Target, a tRNA adenosine deaminase-associated protein from Actinomycetes: MDLDAAIAALRAQRSTGAVLGLLDVDDEFFVLIRPSAGGVRLLISDAVAALDYDIAADVLDLLRVELPPDDDALDDAWPEGDLGIVADLGLPADELEILVSDLELYPDEQLDTIARRCGFAAALDELVGS

Starting binder, a nanobody: QVQLVESGGGLVQPGGSLRLSCAASGFPLDDPNMNWYRQVPGQGLEWVTSISADGKQYYADSVKGRFTVSRDNPKSTVSLQMNSLKPEDTGVYYCMAMIHDFIIIVHWGQGTQVTVSS

Folding the sequences together gives this model.
Amino acid sequence: MDLDAAIAALRAQRSTGAVLGLLDVDDEFFVLIRPSAGGVRLLISDAVAALDYDIAADVLDLLRVELPPDDDALDDAWPEGDLGIVADLGLPADELEILVSDLELYPDEQLDTIARRCGFAAALDELVGS
Amino acid sequence: QVQLVESGGGLVQPGGSLRLSCAASGFPLDDPNMNWYRQVPGQGLEWVTSISADGKQYYADSVKGRFTVSRDNPKSTVSLQMNSLKPEDTGVYYCMAMIHDFIIIVHWGQGTQVTVSS
């Protein structure tokens, strides 16, 4: 599944309210996607995933972010994008930054925390736990 | 166009009852998971209850035994029966739809005000 398909699926929802997409990729990283009138708001939990995943490379292209030259120095998670993407839903940008920079958390744990802080953890747990 | 429209809010005395309704339209798939959230003054958004596409019901501890969620799929509506209301139940109640296909997609309604006050 590619990024353009995910954005198109979100835009096809045609909501009179807010729409948020949450994509977990192979338990290696996640992407938050929030369409807007002239574009899309994006957050990727680990930009280094662009070395191995086309969808992550596409996210970086839309964000106009370049990774450093390929060397062995990249060993930490590298969040990129709109850290305010869910601030209106109850998770301030500085708290989201701390969450996605925490090397002790797996991406599914980070997503669960986002859901809990933004008020939809129980609904998300019900869908995943079914 | 996905549209979630909440109704049924209002002013009620403590111990009273209200029934909220959420009219859902525009979904290309069959019945999504439906949720009720509330924004309580001075507090963040709080999950209240969920009902799955096949009718399983889930409740926050603070509302168990007092609130009942139900759905009428032919009418594309979800209802929230609220009994034994308390002042701490005051807030704006939002209907929310969650679709789990290849990503998790969340839609929100516009909200309906519930005020519990003597």

The site is a largely hydrophobic surface where a target strand, including Leu20 and Leu22, lies beside helices carrying Leu10 and Gln13 in one case and Phe120, Glu126 and Leu127 in the other. The binder's CDR3 loop pairs with that strand through backbone hydrogen bonds. All structures and effects on binding are computed predictions, not measurements.

Numbering is sequential along each chain, not by an antibody scheme. Every replacement is in the binder, and each variant is compared with the parent sequence, the best design so far.

Problem: What's the likely effect of Ile105 to Leu in CDR3?

Solution: Likely a loss in binding. Ile105 rests against target Leu10 and Gln13, whereas the variant cannot be placed reliably. Both side chains are hydrophobic and equal in size, so leucine's different branching may be responsible. Ile105 stays.

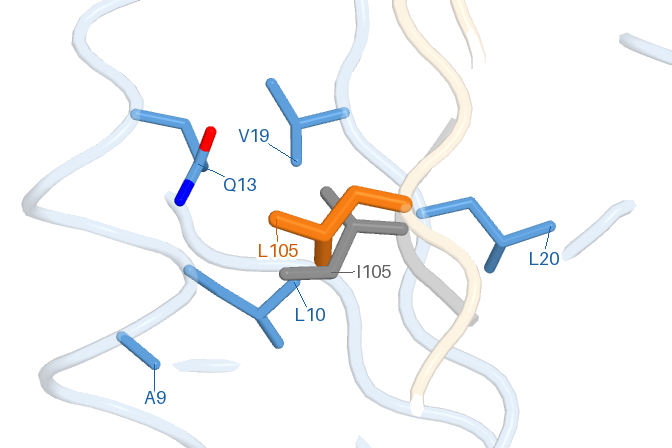
Ile105 to Leu, overlaid on the parent pose, with the old side chain gray, the new one orange, and target residues including Leu10 and Gln13 blue. Dashes in these pictures mark polar contacts in a single prediction; some don't hold up in repeat predictions, and the text doesn't count them.

Problem: Is the effect of Phe102 to Gly with Val106 to Leu, both in CDR3, on affinity positive, negative, or null?

Solution: Positive, by prediction, and both are kept. Glycine gives up the ring's packing against target Met1 and Ala6. Leu106 retains the backbone hydrogen bond to target Leu20 and adds nonpolar contact with Leu20 and Phe120. Its longer reach may help, but neither replacement is tested alone.

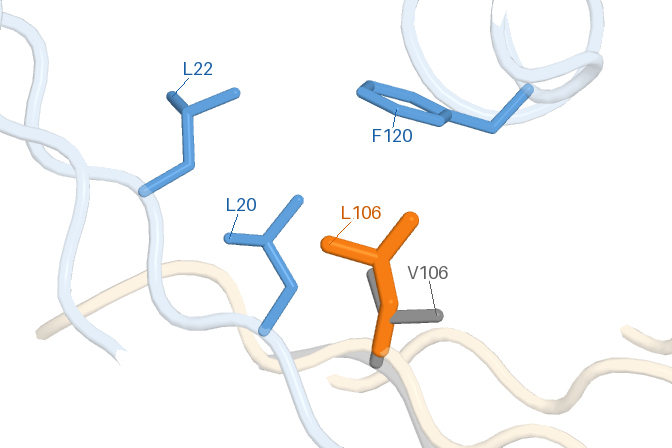
Val106 to Leu beside target Leu20, Leu22 and Phe120.

Problem: What's the verdict on Gln57 to Thr in CDR2: tighter, looser, or same binding?

Solution: Tighter, as modelled, so Thr57 joins the parent sequence. Neither residue makes lasting contact with the target, and the contacts do not explain the gain.

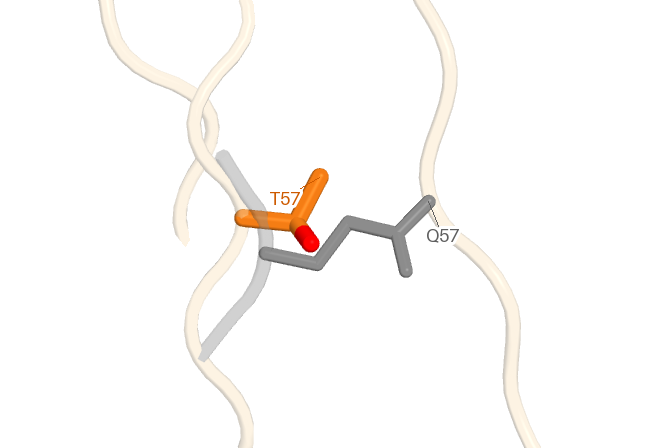
Gln57 to Thr, with no target residue near enough to show.

Problem: Is His100 to Arg in CDR3 an upgrade over the parent sequence for binding?

Solution: No, it's a predicted sideways move. Histidine lies against target Leu127, while arginine only grazes Leu127 and Val128, suggesting that this packing matters little here. His100 stays.

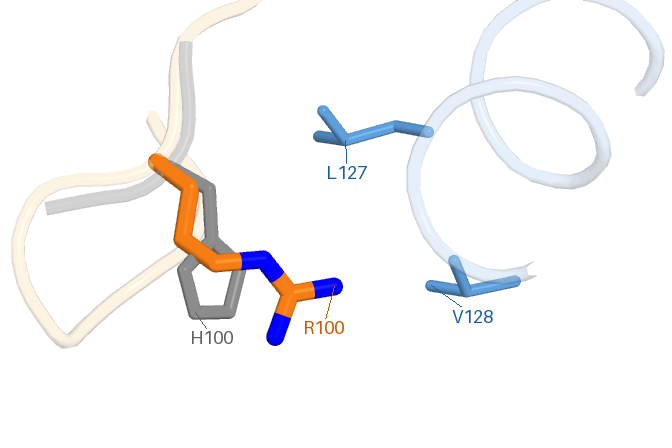
His100 to Arg near target Leu127 and Val128.

Problem: Is binding impaired by Ile104 to Thr in CDR3?

Solution: Yes, predicted binding is severely impaired, and the variant is dropped. Ile104 pairs its backbone with target Leu22 and nestles against Leu22 and Leu127. The variant has no dependable pose, perhaps because the smaller, polar threonine covers these leucines poorly.

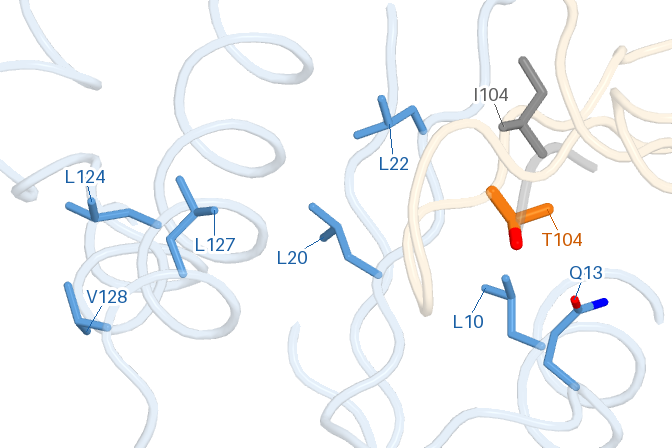
Ile104 to Thr among target residues including Leu22, Leu124 and Leu127.

Problem: What's the likely effect of Pro28 to Lys in CDR1 with Ile99 to Tyr in CDR3?

Solution: Likely a large loss in binding, so the pair is discarded. Both original residues merely brush target Gln13, and the variant's placement is uncertain. Losing proline's rigidity could unsettle CDR1, but the contacts single out neither replacement.

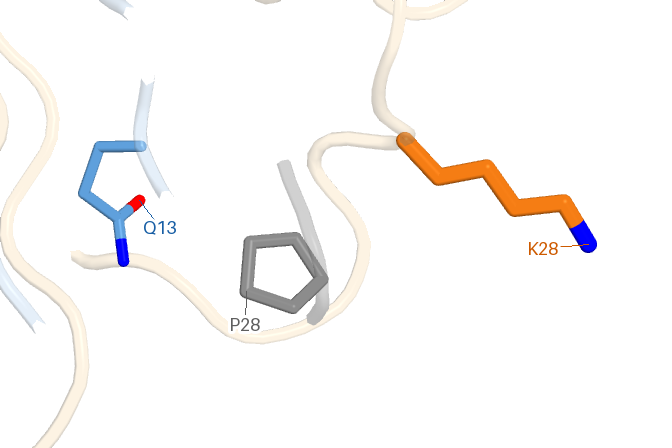
Pro28 to Lys, overlaid on the parent pose near target Gln13.

Problem: Is the effect of Ile103 to Ser in CDR3 on affinity positive, negative, or null?

Solution: Negative, as computed, so Ile103 stays. Isoleucine spans target Gly21, Leu22 and Leu23, while serine reaches only Leu23. A small polar group probably leaves this nonpolar stretch less covered. Binder Val2 also loses a backbone hydrogen bond to target Thr16.

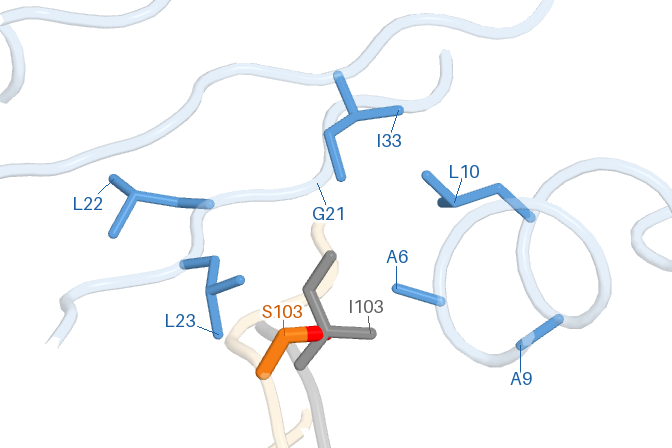
Ile103 to Ser beside target Gly21, Leu22 and Leu23.

Problem: Does Ile104 to Glu give tighter, looser, or the same binding?

Solution: Much looser, by prediction, and it is rejected. No reliable pose emerges. Glutamate would bring a charge to where isoleucine meets target Leu22 and Leu127, and burying it there is probably costly.

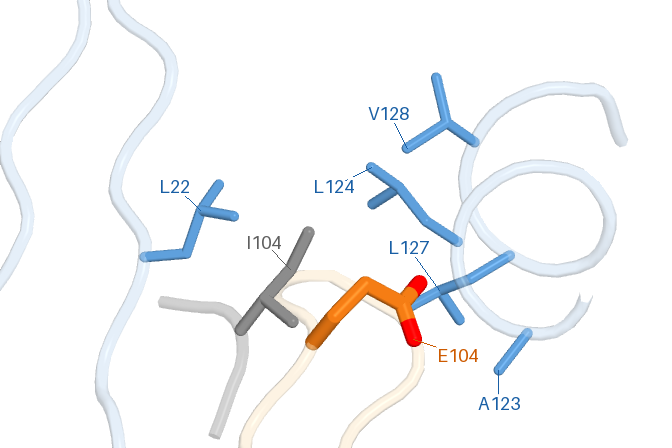
Ile104 to Glu, overlaid on the parent pose near target Leu22, Leu124 and Leu127.

Problem: Is Ile103 to Leu an upgrade over the parent sequence?

Solution: Yes, it's a predicted upgrade, and it is carried forward. Leucine keeps contact with target Gly21 and Leu22 and also reaches Met1, Ala6 and Leu10. Its shape seems to bridge the strand and the neighbouring helix while keeping the surface hydrophobic.

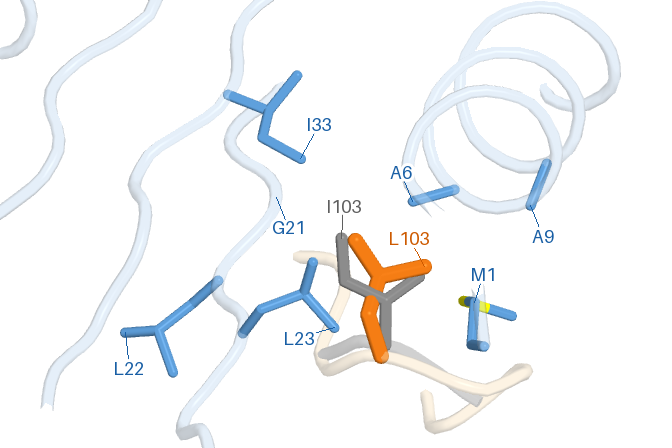
Ile103 to Leu with target Met1, Ala6, Gly21 and Leu22.

Problem: Is binding impaired by Lys56 to Arg in CDR2?

Solution: No, it's expected to be preserved. Lysine has no consistent target contact here, and arginine only skims target Glu126. Trading one positive charge for another at the periphery apparently changes little, and Lys56 remains.

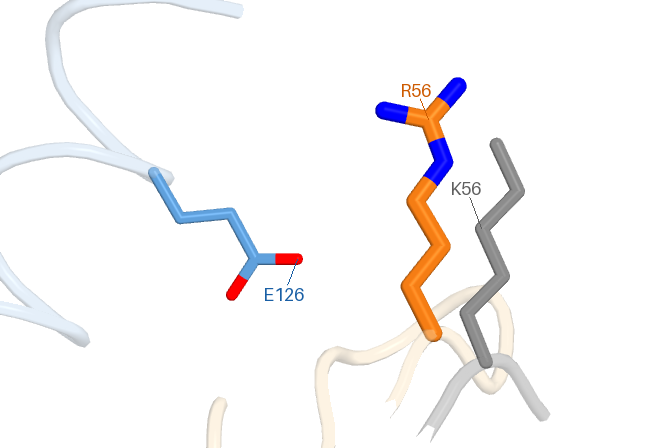
Lys56 to Arg near target Glu126.

Problem: What's the likely effect of combining Ile99 to Tyr, His100 to Arg and Ile105 to Ser?

Solution: Likely a large gain in binding, and all three enter the parent sequence. Tyr99 hydrogen bonds to target Gln13, which isoleucine's side chain cannot do. Arg100 leans on target Leu127, whereas His100 has no regular contact in this parent. Ser105 surrenders the packing against target Leu10 and Gln13.

The credit cannot be divided. Arg100 alone is neutral in an earlier parent, and Tyr99 also appears in the discarded pair with Lys28, so context may matter.

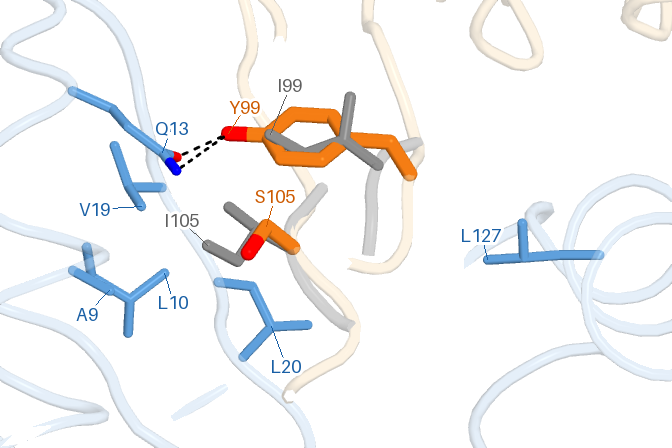
Ile105 to Ser and Ile99 to Tyr near target Leu10, Gln13 and Leu20.

Problem: Is the effect of Ser50 to Pro in CDR2, with Gly102 to Arg and Ile104 to Leu, positive, negative, or null?

Solution: Strongly negative for predicted affinity, so none is kept. Pro50 loses a faint contact with target Gly119, and Arg102 meets target Met1 and Ala9. Leu104 holds the backbone bond to target Leu22 but shifts its packing from Leu22 to Leu124 and Leu127. Hydrogen bonds from binder Asn33 to target Ala123 and binder Tyr58 to target Glu126 disappear. Proline may distort the binder's strand, though any of the three could contribute.

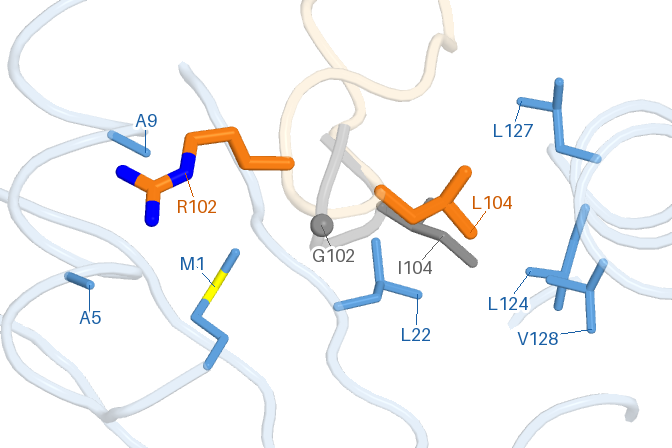
Ile104 to Leu and Gly102 to Arg with target Met1, Ala9, Leu22, Leu124 and Leu127.

Problem: What's the verdict on Tyr58 to Phe in CDR2 with Leu106 to Lys: tighter, looser, or same binding?

Solution: Far looser, as modelled, with no trustworthy pose, and the parent sequence stands. Phenylalanine lacks the hydroxyl for Tyr58's hydrogen bond to target Glu126, and lysine would put a charge against target Leu20 and Phe120. Either could account for the loss.

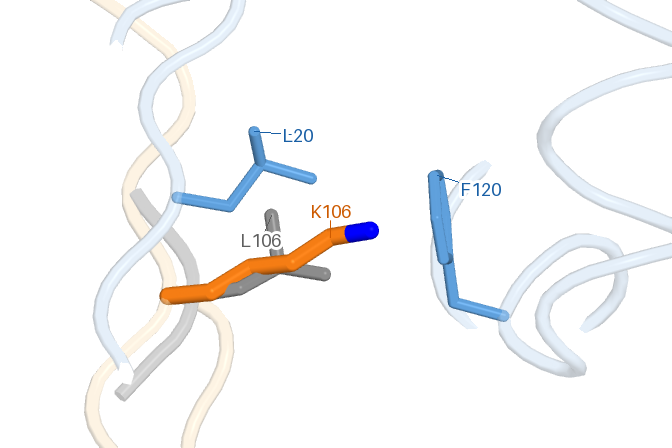
Leu106 to Lys, overlaid on the parent pose beside target Leu20 and Phe120.

Problem: Is Leu106 to Arg an upgrade over the parent sequence?

Solution: No, it's a steep predicted downgrade, so Leu106 stays. The variant cannot be positioned with confidence. This lone replacement suggests that leucine's nonpolar partners, target Leu20 and Phe120, tolerate a long charged side chain poorly, which also fits the lysine result.

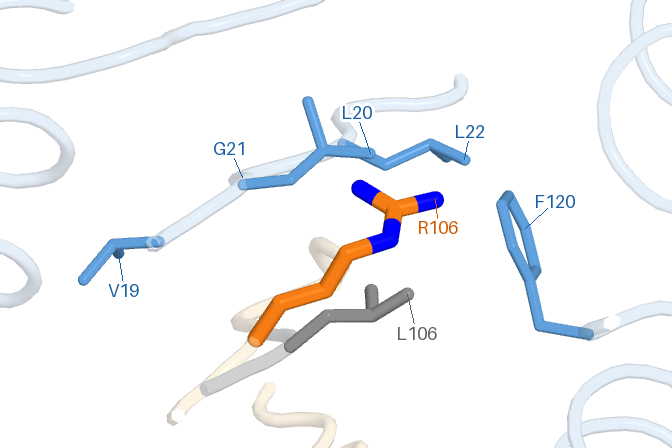
Leu106 to Arg, overlaid on the parent pose near target Leu20, Leu22 and Phe120.

Problem: Is binding impaired by Asn33 to Val in CDR1 with Ser105 to Val?

Solution: Not at all; predicted binding is enhanced, and both are kept. Val33 trades a hydrogen bond to the backbone of target Ala123 for broader packing across Ala123, Glu126 and Leu127. Val105 settles against target Leu10, which serine hardly reaches, although binder Leu103 loses contact with target Leu10 and Leu23. The valines' nonpolar contacts plausibly help, but their separate shares are unknown.

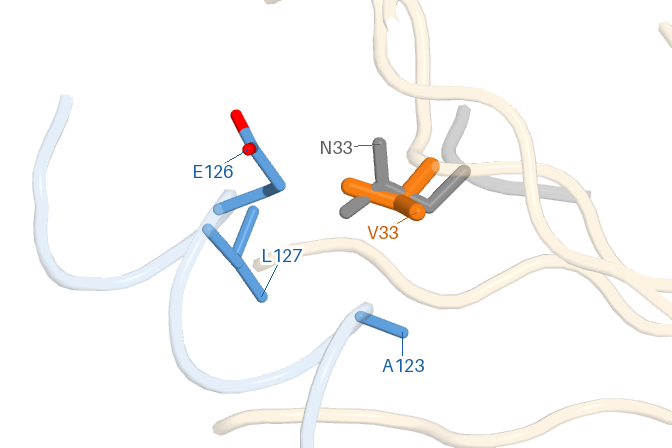
Asn33 to Val beside target Ala123, Glu126 and Leu127.

The best design overall, with a confidently modelled interface and far better predicted binding than the start: QVQLVESGGGLVQPGGSLRLSCAASGFPLDDPVMNWYRQVPGQGLEWVTSISADGKTYYADSVKGRFTVSRDNPKSTVSLQMNSLKPEDTGVYYCMAMYRDGLIVLHWGQGTQVTVSS

It carries Asn33 to Val, Gln57 to Thr, Ile99 to Tyr, His100 to Arg, Phe102 to Gly, Ile103 to Leu, Ile105 to Val and Val106 to Leu.

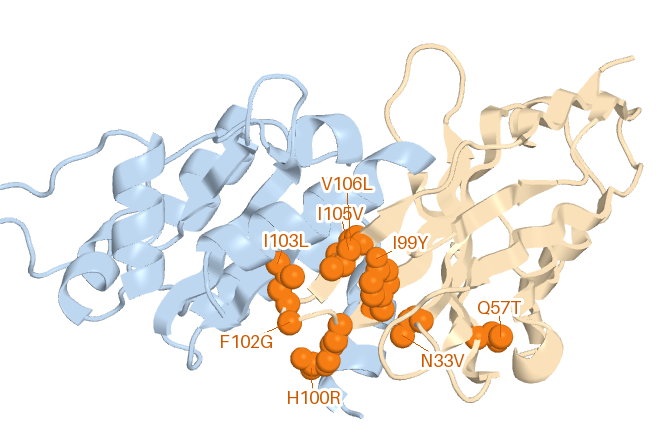
The final complex, with the target pale blue, the binder pale orange, and side chains that differ from the start as orange spheres.

The predictions favor a CDR3 that pairs with the target strand, with the backbones of binder positions 104 and 106 bonded to target Leu22 and Leu20. Hydrophobic side chains suit this stretch: leucine at 103, isoleucine at 104, and leucine at 106, reaching target Phe120. Binder position 105 accepts serine or valine in improved combinations, yet leucine alone fares worse than isoleucine.

Around this core, the favored design sets Val33, Tyr58 and Arg100 against the target helix bearing Glu126 and Leu127. Binder Tyr99 and Gly102 are supported only in combination, and Thr57 helps for reasons unexplained. Above all, the predictions favor keeping small polar side chains away from binder positions 103 and 104, and charged ones away from 104 and 106.